The target, a DUF1033 domain-containing protein from Bacillales: MYMYKIIYMKADYEPWWQFDGWEEYIVSTKQFDTEQQFQMALNHLLAQFRNKYEFEAHKNERFYAFWSEDECEFCEACDDDAQIYHGIIVLTPEAITR

The starting antibody Fv: VH: QVQLVESGGGVVQPGRSLRLSCAASGFTFSSYFMHWVRQAPGKGLEWVAVIGIIEGMDYYADSVKGRFTISRDNSKNTLYLQMNSLRAEDTAVYYCARALGSKSKADLAIAIWGQGTMVTVSS VL: DIQMTQSPSTLSASVGDRVTITCRASQSVRKLLAWYQQKPGKAPKLLIYKASTLQSGVPLRFSGSGSGTEFTLTISSLQPDDFATYYCQQLYSGFTFGQGTKVEIK

The two are predicted to dock like this:
């Protein structure tokens, strides 16, 4: 049975880059059996994040990034503070079977 | 040796289409982000597009969005730029370019450049 | 789009001079900035990434510094091979280049 998934990750880059090791930044994964359950959950999550964060970007309705400019953490590789992004990745049966 | 070789440039009338190719060798092509960068005669560098490793991960400069499409064929180690609805302003040398790495945004800096191919759009 | 402004646009210098080129971003790009060198008729070459990290094979006379909105490229003692045009590029959001700084022989 194909599954719908919503992945929430927190990293110093937008989720659509999926740099090596990006899976280490996954905070939660939720699965849904039906498109209706998935769409309701996604809409609710996006509404919550739009209320909480100043900025949003998305790509292909599959990746969403949310951030506030003052949410930064020290980046050892950069030797500087890095912008923190709250990333949402959407997986649907069509994307999984490709 | 790492090598990028562009082809497909030429002279074309406004409104027409052109497809550029970039043959890659000497590295694992499928593991790298790839860019197109252009430079109009006597002008500076302008970033055009980037394509990621994962399907659907293409991104464009506003000046070409909706007209140009970056794509790759990993089985042929080839990067493409499909350029539609060409304008005089698109006249430039087009460089195929490979990112430095794949671990962070800093790795999207361009480490390897091709020799470029000239595209001239004129009536 | 994040705008990148280089200064000066053109710089005349002699062999042995210390050369400083600046790049200013319209908003913070953290340390996500690269520097390139381009000679006439040639493809660009990466000099520096992450604002201050030298690319392999780049001479030690090149250095980069800065964070946020202000960045500098410094050539400590200009050599004949260094007469070229230099570009900065931000990688924070989009991939915008500066307009370039041409370093010419005096």
């Amino acid at each position: 049975m194909y599954m719908y998934k919503i992945i929430y990750m927190k990293a110093d880059y937008e989720p659509w880059w999926q740099f090596d090791g990006w899976e280490e930044y996954i905070v939660s994964t939720k699965q849904f059996d039906t498109e209706q359950q998935f769409q309701m959950a996604l809409n609710h999550l996006l509404a919550q994040f739009r209320n909480k964060y100043e900025f949003e970007a998305h790509k292909n309705e599959r990746f969403y990034a949310f951030w506030s400019e003052d949410e930064c953490e020290f980046c050892e590789a950069c030797d500087d503070d890095a912008q923190i992004y709250h990333g949402i990745i959407v997986l649907t049966p069509e994307a999984i079977t490709r | 040796q790492v090598q990028l070789v562009e082809s497909g440039g030429g002279v074309v009338q406004p409104g027409r289409s052109l497809r550029l190719s970039c043959a890659a060798s000497g590295f694992t092509f499928s593991s790298y982000f790839m860019h197109w960068v252009r430079q109009a005669p006597g002008k500076g560098l302008e970033w055009v597009a980037v394509i990621g490793i994962i399907e659907g991960m293409d991104y464009y400069a506003d000046s070409v969005k909706g007209r140009f499409t970056i794509s790759r064929d990993n089985s042929k180690n080839t990067l493409y730029l499909q350029m539609n609805s060409l304008r005089a302003e698109d006249t430039a040398v087009y460089y195929c370019a490979r990112a430095l790495g794949s671990k962070s945004k800093a790795d999207l800096a361009i480490a390897i450049w091709g020799q470029g191919t000239m595209v001239t759009v004129s009536s | 789009d994040i705008q990148m402004t280089q200064s000066p646009s053109t710089l005349s210098a002699s062999v042995g001079d210390r050369v400083t080129i600046t790049c200013r971003a319209s908003q913070s790009v953290r340390k996500l900035l690269a520097w390139y060198q381009q000679k006439p008729g040639k493809a660009p070459k990466l000099l520096i990434y992450k604002a201050s990290t030298l690319q392999s094979g780049v001479p030690l006379r090149f250095s980069g510094s800065g964070s946020g909105t202000e960045f500098t490229l410094t050539i400590s003692s200009l050599q004949p091979d260094d007469f070229a045009t230099y570009y900065c590029q931000q990688l924070y959001s989009g991939f915008t280049f500066g307009q370039g700084t041409k370093v010419e022989i005096k």

Numbering runs sequentially along each chain; antibody residues are marked heavy or light, and the rest belong to the target. All structures here are computed, and every verdict on binding comes from a prediction rather than a measurement.

The site has an aromatic patch, target Trp17 and Phe19, met by heavy Phe33 and Leu108, with light Phe95 also against Trp17. Heavy CDR3 reaches the acidic Glu14 and Asp20, while heavy CDR2 runs along Lys59, Asn60 and Phe63. The light chain faces Asp79, Asp80 and Gln83.

## Variant 1: heavy 105 and 108

With heavy Lys105→Arg and Leu108→Phe, predicted binding is far weaker than in the starting design. Heavy Lys105 originally lies against target Tyr13 and Phe19 and forms a salt bridge with Glu14, while heavy Leu108 covers Trp17 and Phe19. The variant yields no reliable pose, so there are no new contacts to read. Both replacements are bulkier, and either might crowd the patch.

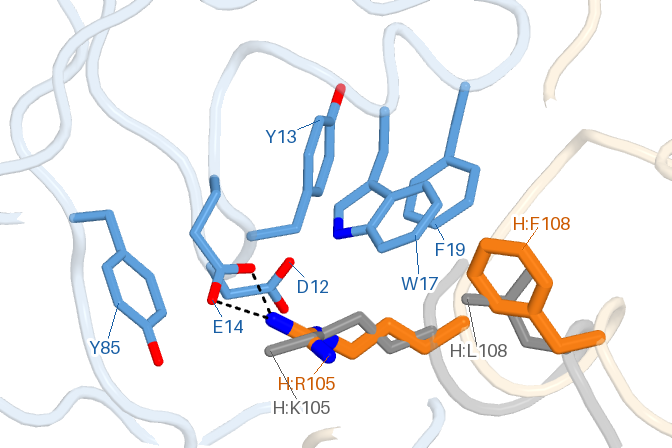
Heavy Lys105→Arg and Leu108→Phe beside target Tyr13, Glu14, Trp17 and Phe19, with old side chains gray, new ones orange and the target's blue. Here and below, any dashes link polar atoms that lie close in one sampled model; the description keeps to bonds found in a majority of the models.

## Variant 2: heavy 57

Heavy Met57→Val essentially leaves predicted binding as it was. The methionine rests on target Phe63, whereas the shorter valine meets Trp17, and heavy Gly56 loses its backbone hydrogen bond to Asn60. One hydrophobic contact seems to substitute for another, and the starting design stays.

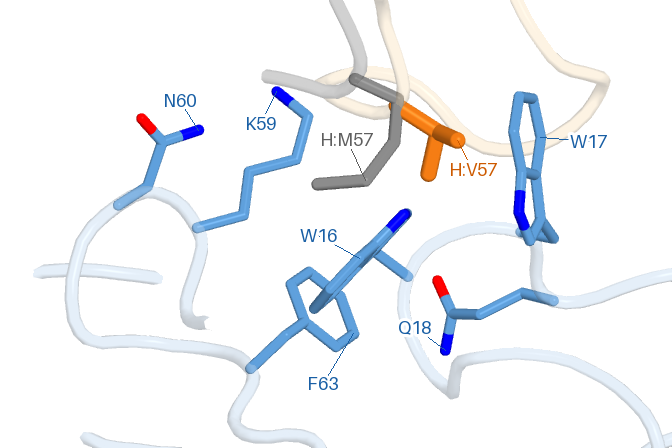
Heavy Met57→Val near target Trp17, Asn60 and Phe63.

## Variant 3: heavy 33 and light 31

Heavy Phe33→Met with light Lys31→Asn makes for a worse predicted binder. Methionine still reaches target Trp17 and Phe19, though without a ring to lay against them. The asparagine touches Cys78, giving up the lysine's contact with Asp80 and its hydrogen bond to the Asp79 backbone. Light Ser67 also lets go of Asp80. Either substitution could be responsible.

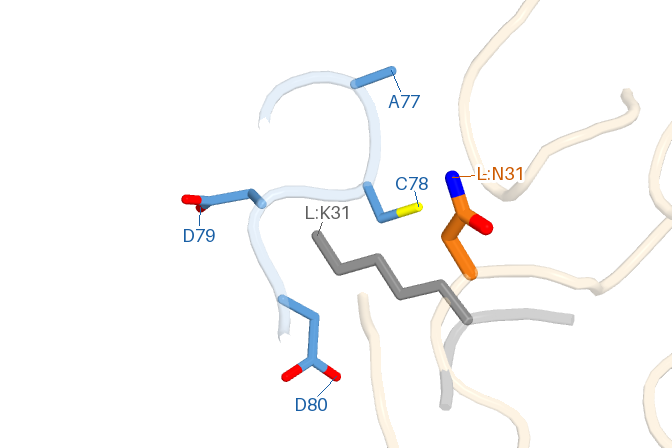
Light Lys31→Asn beside target Cys78, Asp79 and Asp80.

## Variant 4: heavy 104

In the heavy Ser104→His variant, modelled binding is about as strong as in the starting design. The serine only grazes target Phe19; histidine hydrogen-bonds to Asp12 and lies against Cys75, Ala77 and Cys78. Meanwhile heavy Ser102 and Lys103 lose side-chain contacts with Asp20, so gains and losses may cancel.

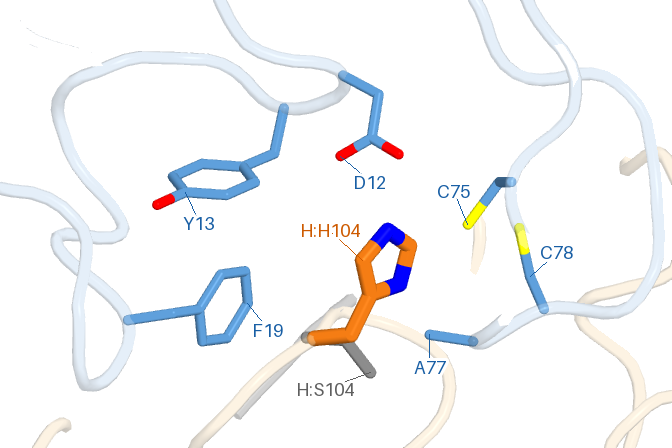
Heavy Ser104→His among target Asp12, Phe19, Cys75, Ala77 and Cys78.

## Variant 5: heavy 54

Heavy Ile54→Val does little to computed binding. Both side chains sit against target Gln18, which suggests that isoleucine's extra carbon contributes little at this CDR2 position.

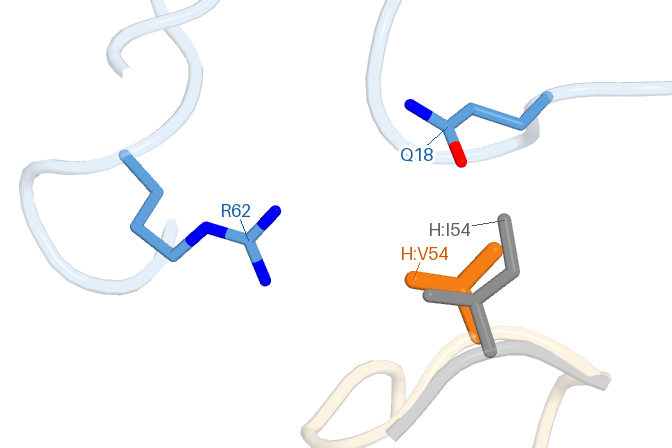
Heavy Ile54→Val near target Gln18 and Arg62.

## Variant 6: heavy 102 and 104

Heavy Ser102→Gly and Ser104→Ala give a design expected to bind worse. Glycine keeps the backbone hydrogen bond with target Asp20 but loses the side-chain one, and alanine skims Phe19 as serine did. Heavy Lys103 leaves Asp20, and heavy Val50 leaves Trp17. Since variant 4 tolerates similar losses at Asp20, a loop loosened by glycine may be part of the cost.

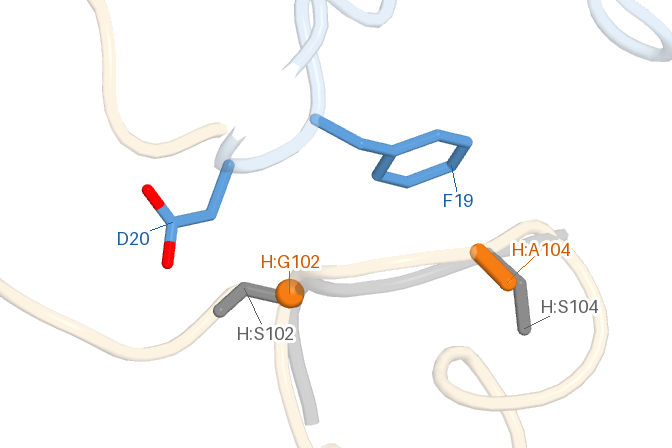
Heavy Ser102→Gly and Ser104→Ala beside target Phe19 and Asp20.

## Variant 7: light 30 and 93

With light Arg30→Trp and Ser93→His, predicted binding is far stronger than in the starting design. The CDR1 arginine only brushes the target, despite the acidic residues nearby, whereas tryptophan spreads its ring over Cys72, Asp81, Ala82 and Gln83. In CDR3, the serine has no lasting partner, but histidine meets target Trp67 and hydrogen-bonds to Tyr85. Further hydrogen bonds form from heavy Lys105 to Tyr85 and from light Tyr92 to Gln83.

Both rings appear to cover underused surface, though their contributions cannot be separated. This becomes the best design so far.

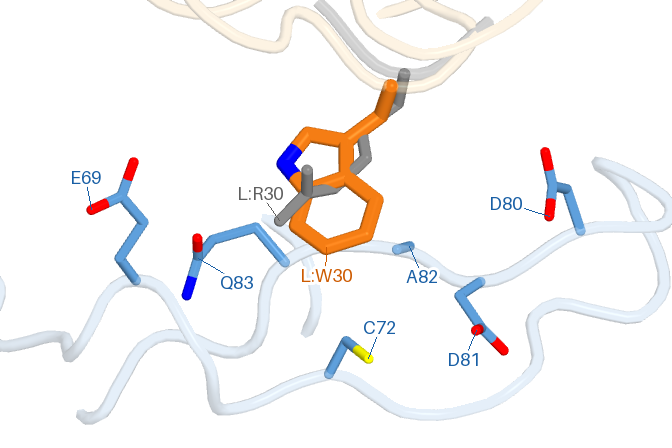
Light Arg30→Trp beside target Cys72, Asp81, Ala82 and Gln83.

## Variant 8: heavy 59

Heavy Tyr59→Phe boosts predicted binding. The tyrosine makes no consistent contact, while phenylalanine settles against target Trp16, Trp17 and Lys59, and heavy Val50 comes off Trp17. Burying a hydroxyl without a partner is costly, so removing it plausibly lets the ring enter this largely nonpolar spot. The substitution is carried forward.

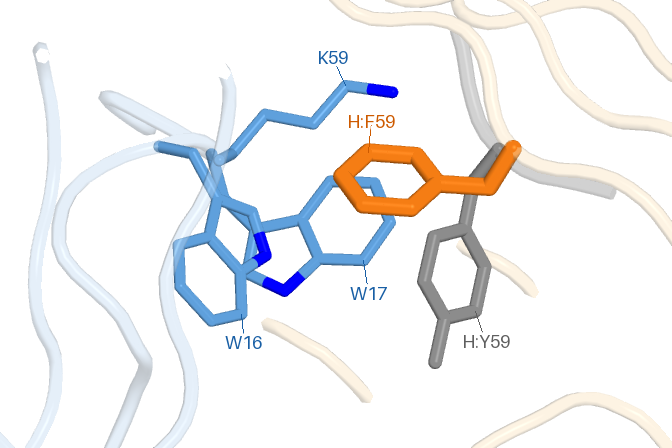
Heavy Tyr59→Phe beside target Trp16, Trp17 and Lys59.

## Variant 9: heavy 104

Heavy Ser104→Arg makes for an essentially unchanged binder in the prediction. Serine skirts target Phe19, and arginine, for all its length, only grazes Phe19 and Ala77. The new charge finds no steady partner, and serine stays.

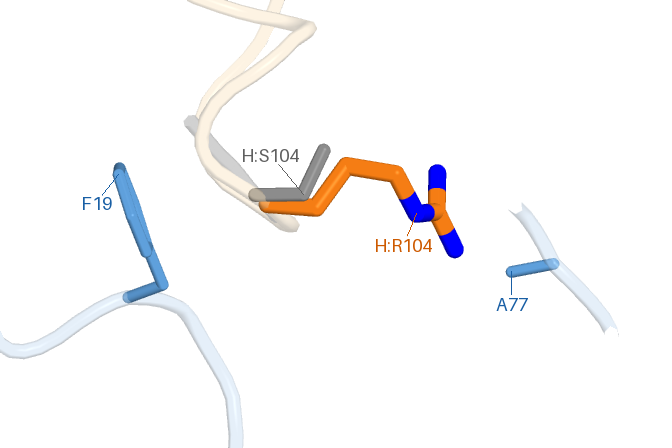
Heavy Ser104→Arg near target Phe19 and Ala77.

## Variant 10: heavy 57 and light 31

With heavy Met57→Ile and light Lys31→Tyr, modelled binding is stronger than in the best design so far. Isoleucine keeps the methionine's current contacts with target Trp16 and Phe63 but drops Lys59. Tyrosine gives up the lysine's salt bridge with Asp80 and lies across Cys78, Asp80 and Ala82. Broader packing may outweigh the ion pair, although neither substitution is tested alone. Both are kept.

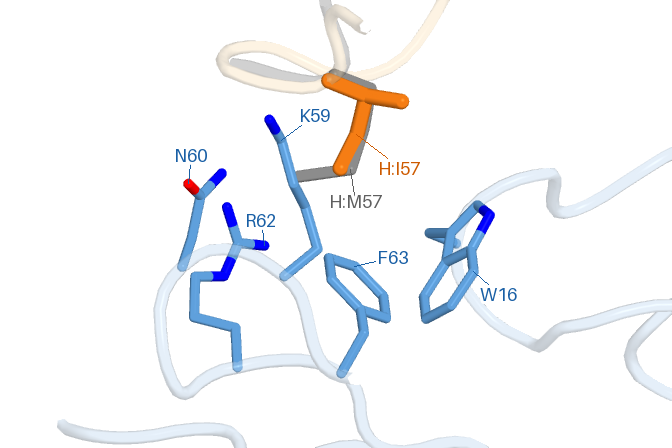
Heavy Met57→Ile near target Trp16, Lys59 and Phe63.

## Variant 11: heavy 57 and 103

Together, heavy Ile57→Phe and Lys103→Tyr reduce predicted binding. Phenylalanine holds target Phe63 but trades Trp16 for Arg62, and neighbouring heavy Asp58 loses its salt bridge with Lys59. Tyrosine rests on Asp20 as lysine did, without the complementary charge. The cost could come from a displaced CDR2, the missing charge or both.

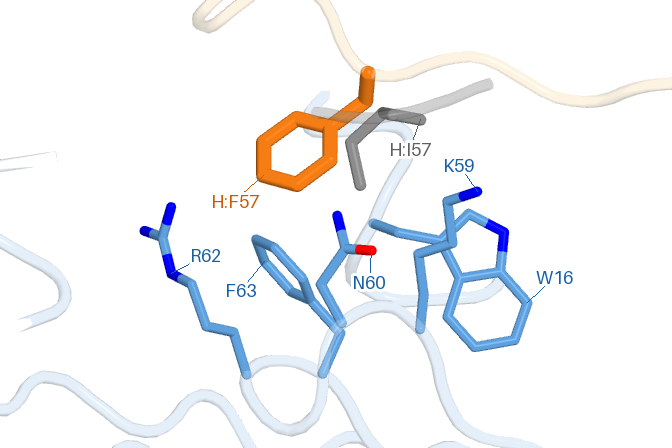
Heavy Ile57→Phe among target Trp16, Lys59, Arg62 and Phe63.

## Variant 12: heavy 103 and 104

Heavy Lys103→Phe with Ser104→Ile makes for a far worse predicted binder. The new residues, like the old, lean on target Asp20 and brush Phe19 respectively, while heavy Lys105 loses its hydrogen bond to Tyr85. Those contacts hardly explain so large a drop. Perhaps adjacent hydrophobic residues suit this acidic edge poorly; variant 11 also puts a ring in place of this lysine.

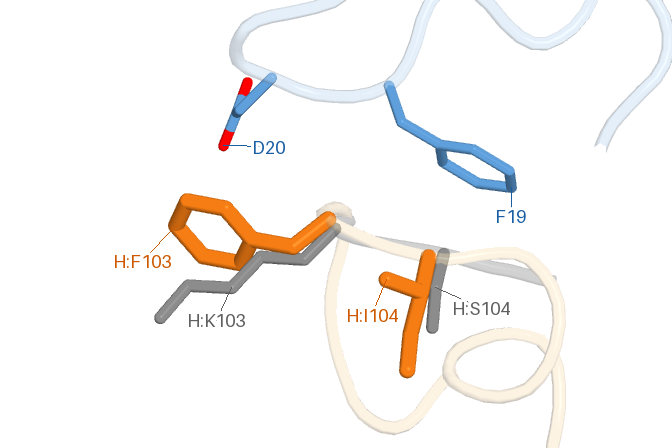
Heavy Lys103→Phe and Ser104→Ile beside target Phe19 and Asp20.

## Variant 13: heavy 54 and 104

With heavy Ile54→Asn and Ser104→Tyr, computed binding roughly matches the best design so far. Asparagine largely loses the isoleucine's contact with target Gln18, while tyrosine reaches Ala77, which serine did not. Heavy Glu55 gains a salt bridge with Arg62, and heavy Ile57 shifts from Trp16 to Lys59. The exchanges seem to balance, and neither substitution is kept.

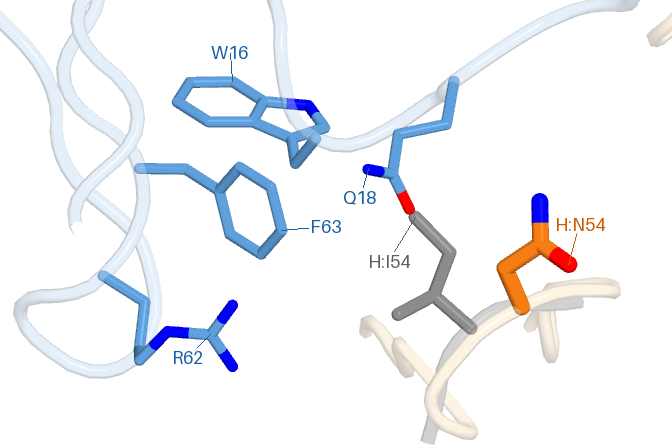
Heavy Ile54→Asn near target Trp16, Gln18 and Arg62.

## Variant 14: heavy 104

Heavy Ser104→Asp leaves predicted binding about where it was. Aspartate, like serine, scarcely meets target Phe19. Heavy Lys103 slips off Asp20 and light Ser67 loses its hydrogen bond to Asp80, suggesting that neither contact is essential.

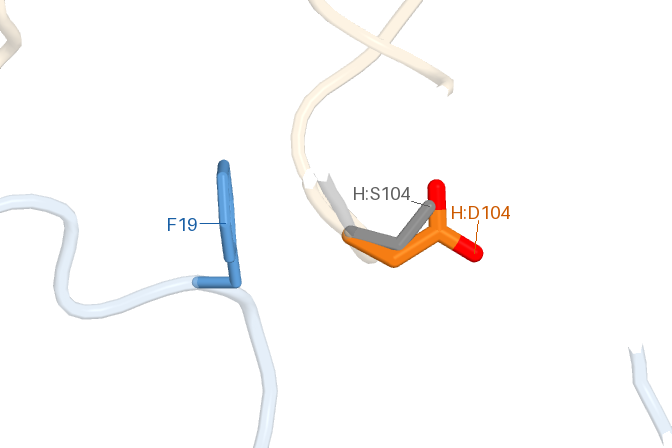
Heavy Ser104→Asp beside target Phe19.

## Variant 15: heavy 56 and 102

Heavy Gly56→Asn and Ser102→Asp give a design expected to bind about equally well. Asparagine loses the glycine's backbone hydrogen bond to target Asn60. Aspartate replaces the serine's side-chain bond to Asp20 with a like charge nearby, yet the backbone bond survives. A new salt bridge from heavy Glu55 to Arg62 may compensate. The best design so far stands.

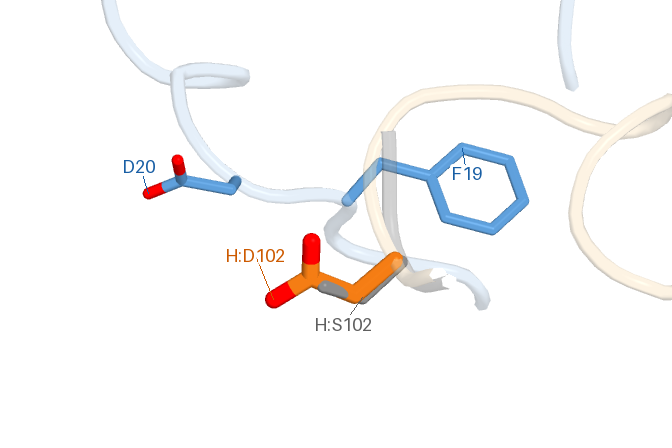
Heavy Ser102→Asp beside target Phe19 and Asp20.

## Variant 16: light 30 and 31

With light Trp30→Arg and Tyr31→Lys, both returns to the starting residues, predicted binding is weaker than in the best design so far. The rings together cover target Cys72, Cys78 and Asp80 through Gln83. Arginine offers only a hydrogen bond to Gln83, and lysine touches only Asp80. Acidic as it is, this stretch appears to reward aromatic coverage over positive charge.

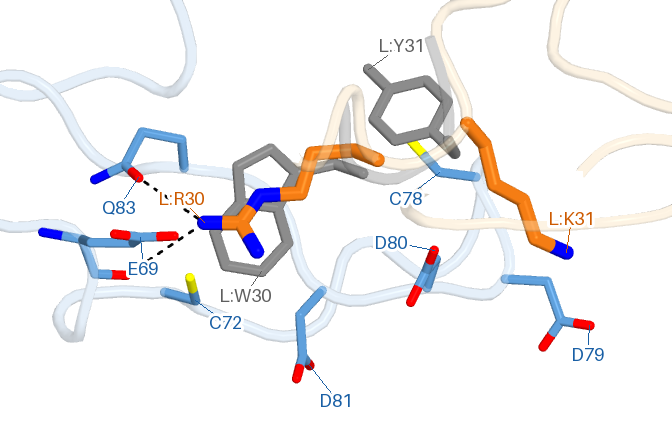
Light Trp30→Arg and Tyr31→Lys near target Cys72, Cys78, Asp80 and Gln83.

## Variant 17: light 31 and 95

Light Tyr31→Phe and Phe95→Trp together reduce modelled binding. Phenylalanine keeps the tyrosine's contacts and adds target Asp81, and tryptophan stays on Trp17, but light Lys50 loses its hydrogen bond to the Ala77 backbone. Either the missing hydroxyl or the larger ring might shift the light chain; the contacts do not say which.

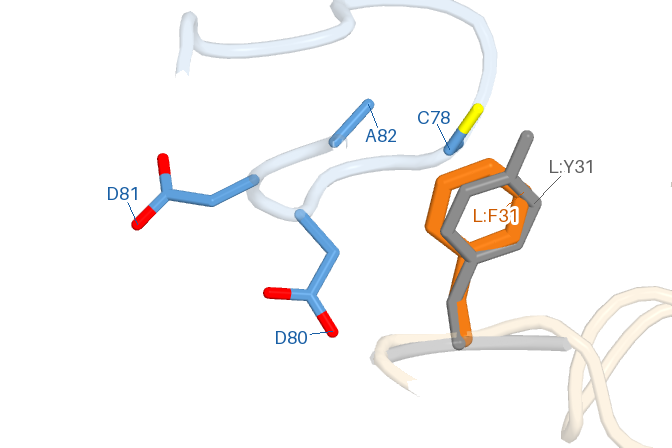
Light Tyr31→Phe beside target Cys78, Asp80, Asp81 and Ala82.

## What this target wants

The best design overall is variant 10, predicted to bind far better than the start. It carries heavy Met57→Ile and Tyr59→Phe with light Arg30→Trp, Lys31→Tyr and Ser93→His.

Its sequence: VH: QVQLVESGGGVVQPGRSLRLSCAASGFTFSSYFMHWVRQAPGKGLEWVAVIGIIEGIDFYADSVKGRFTISRDNSKNTLYLQMNSLRAEDTAVYYCARALGSKSKADLAIAIWGQGTMVTVSS VL: DIQMTQSPSTLSASVGDRVTITCRASQSVWYLLAWYQQKPGKAPKLLIYKASTLQSGVPLRFSGSGSGTEFTLTISSLQPDDFATYYCQQLYHGFTFGQGTKVEIK

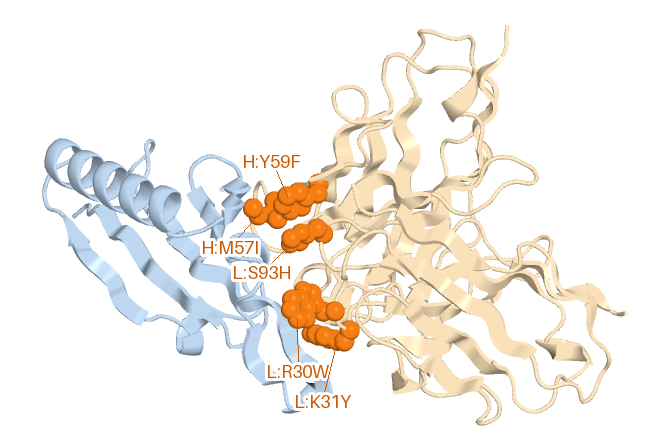
The final complex, with the target pale blue, the antibody pale orange and side chains that differ from the start as orange spheres.

The predictions favor nonpolar cover for target Trp16, Trp17 and Phe19, supplied by heavy Phe33, Phe59 and Leu108 and light Phe95, with an aliphatic residue at heavy 57. They also favor aromatic rings at light 30 and 31, over target Cys72 and the Cys78 to Gln83 stretch, and a hydrogen-bonding ring at light 93, beside Trp67 and Tyr85. Of the gains, only heavy Phe59 is isolated by a single substitution.

Around this packing, the favored design keeps heavy Lys105 paired with target Glu14, heavy Asp58 with Lys59, and heavy Ser102 and Lys103 against Asp20. Heavy 54 and 104 accept several side chains without predicted benefit.

The changes to avoid, all judged from paired substitutions, are added bulk at heavy 57, 105 and 108 or light 95, an aromatic at heavy 103 (especially beside isoleucine at heavy 104), glycine at heavy 102, loss of the ring at heavy 33 or light 30, and replacement of light Tyr31.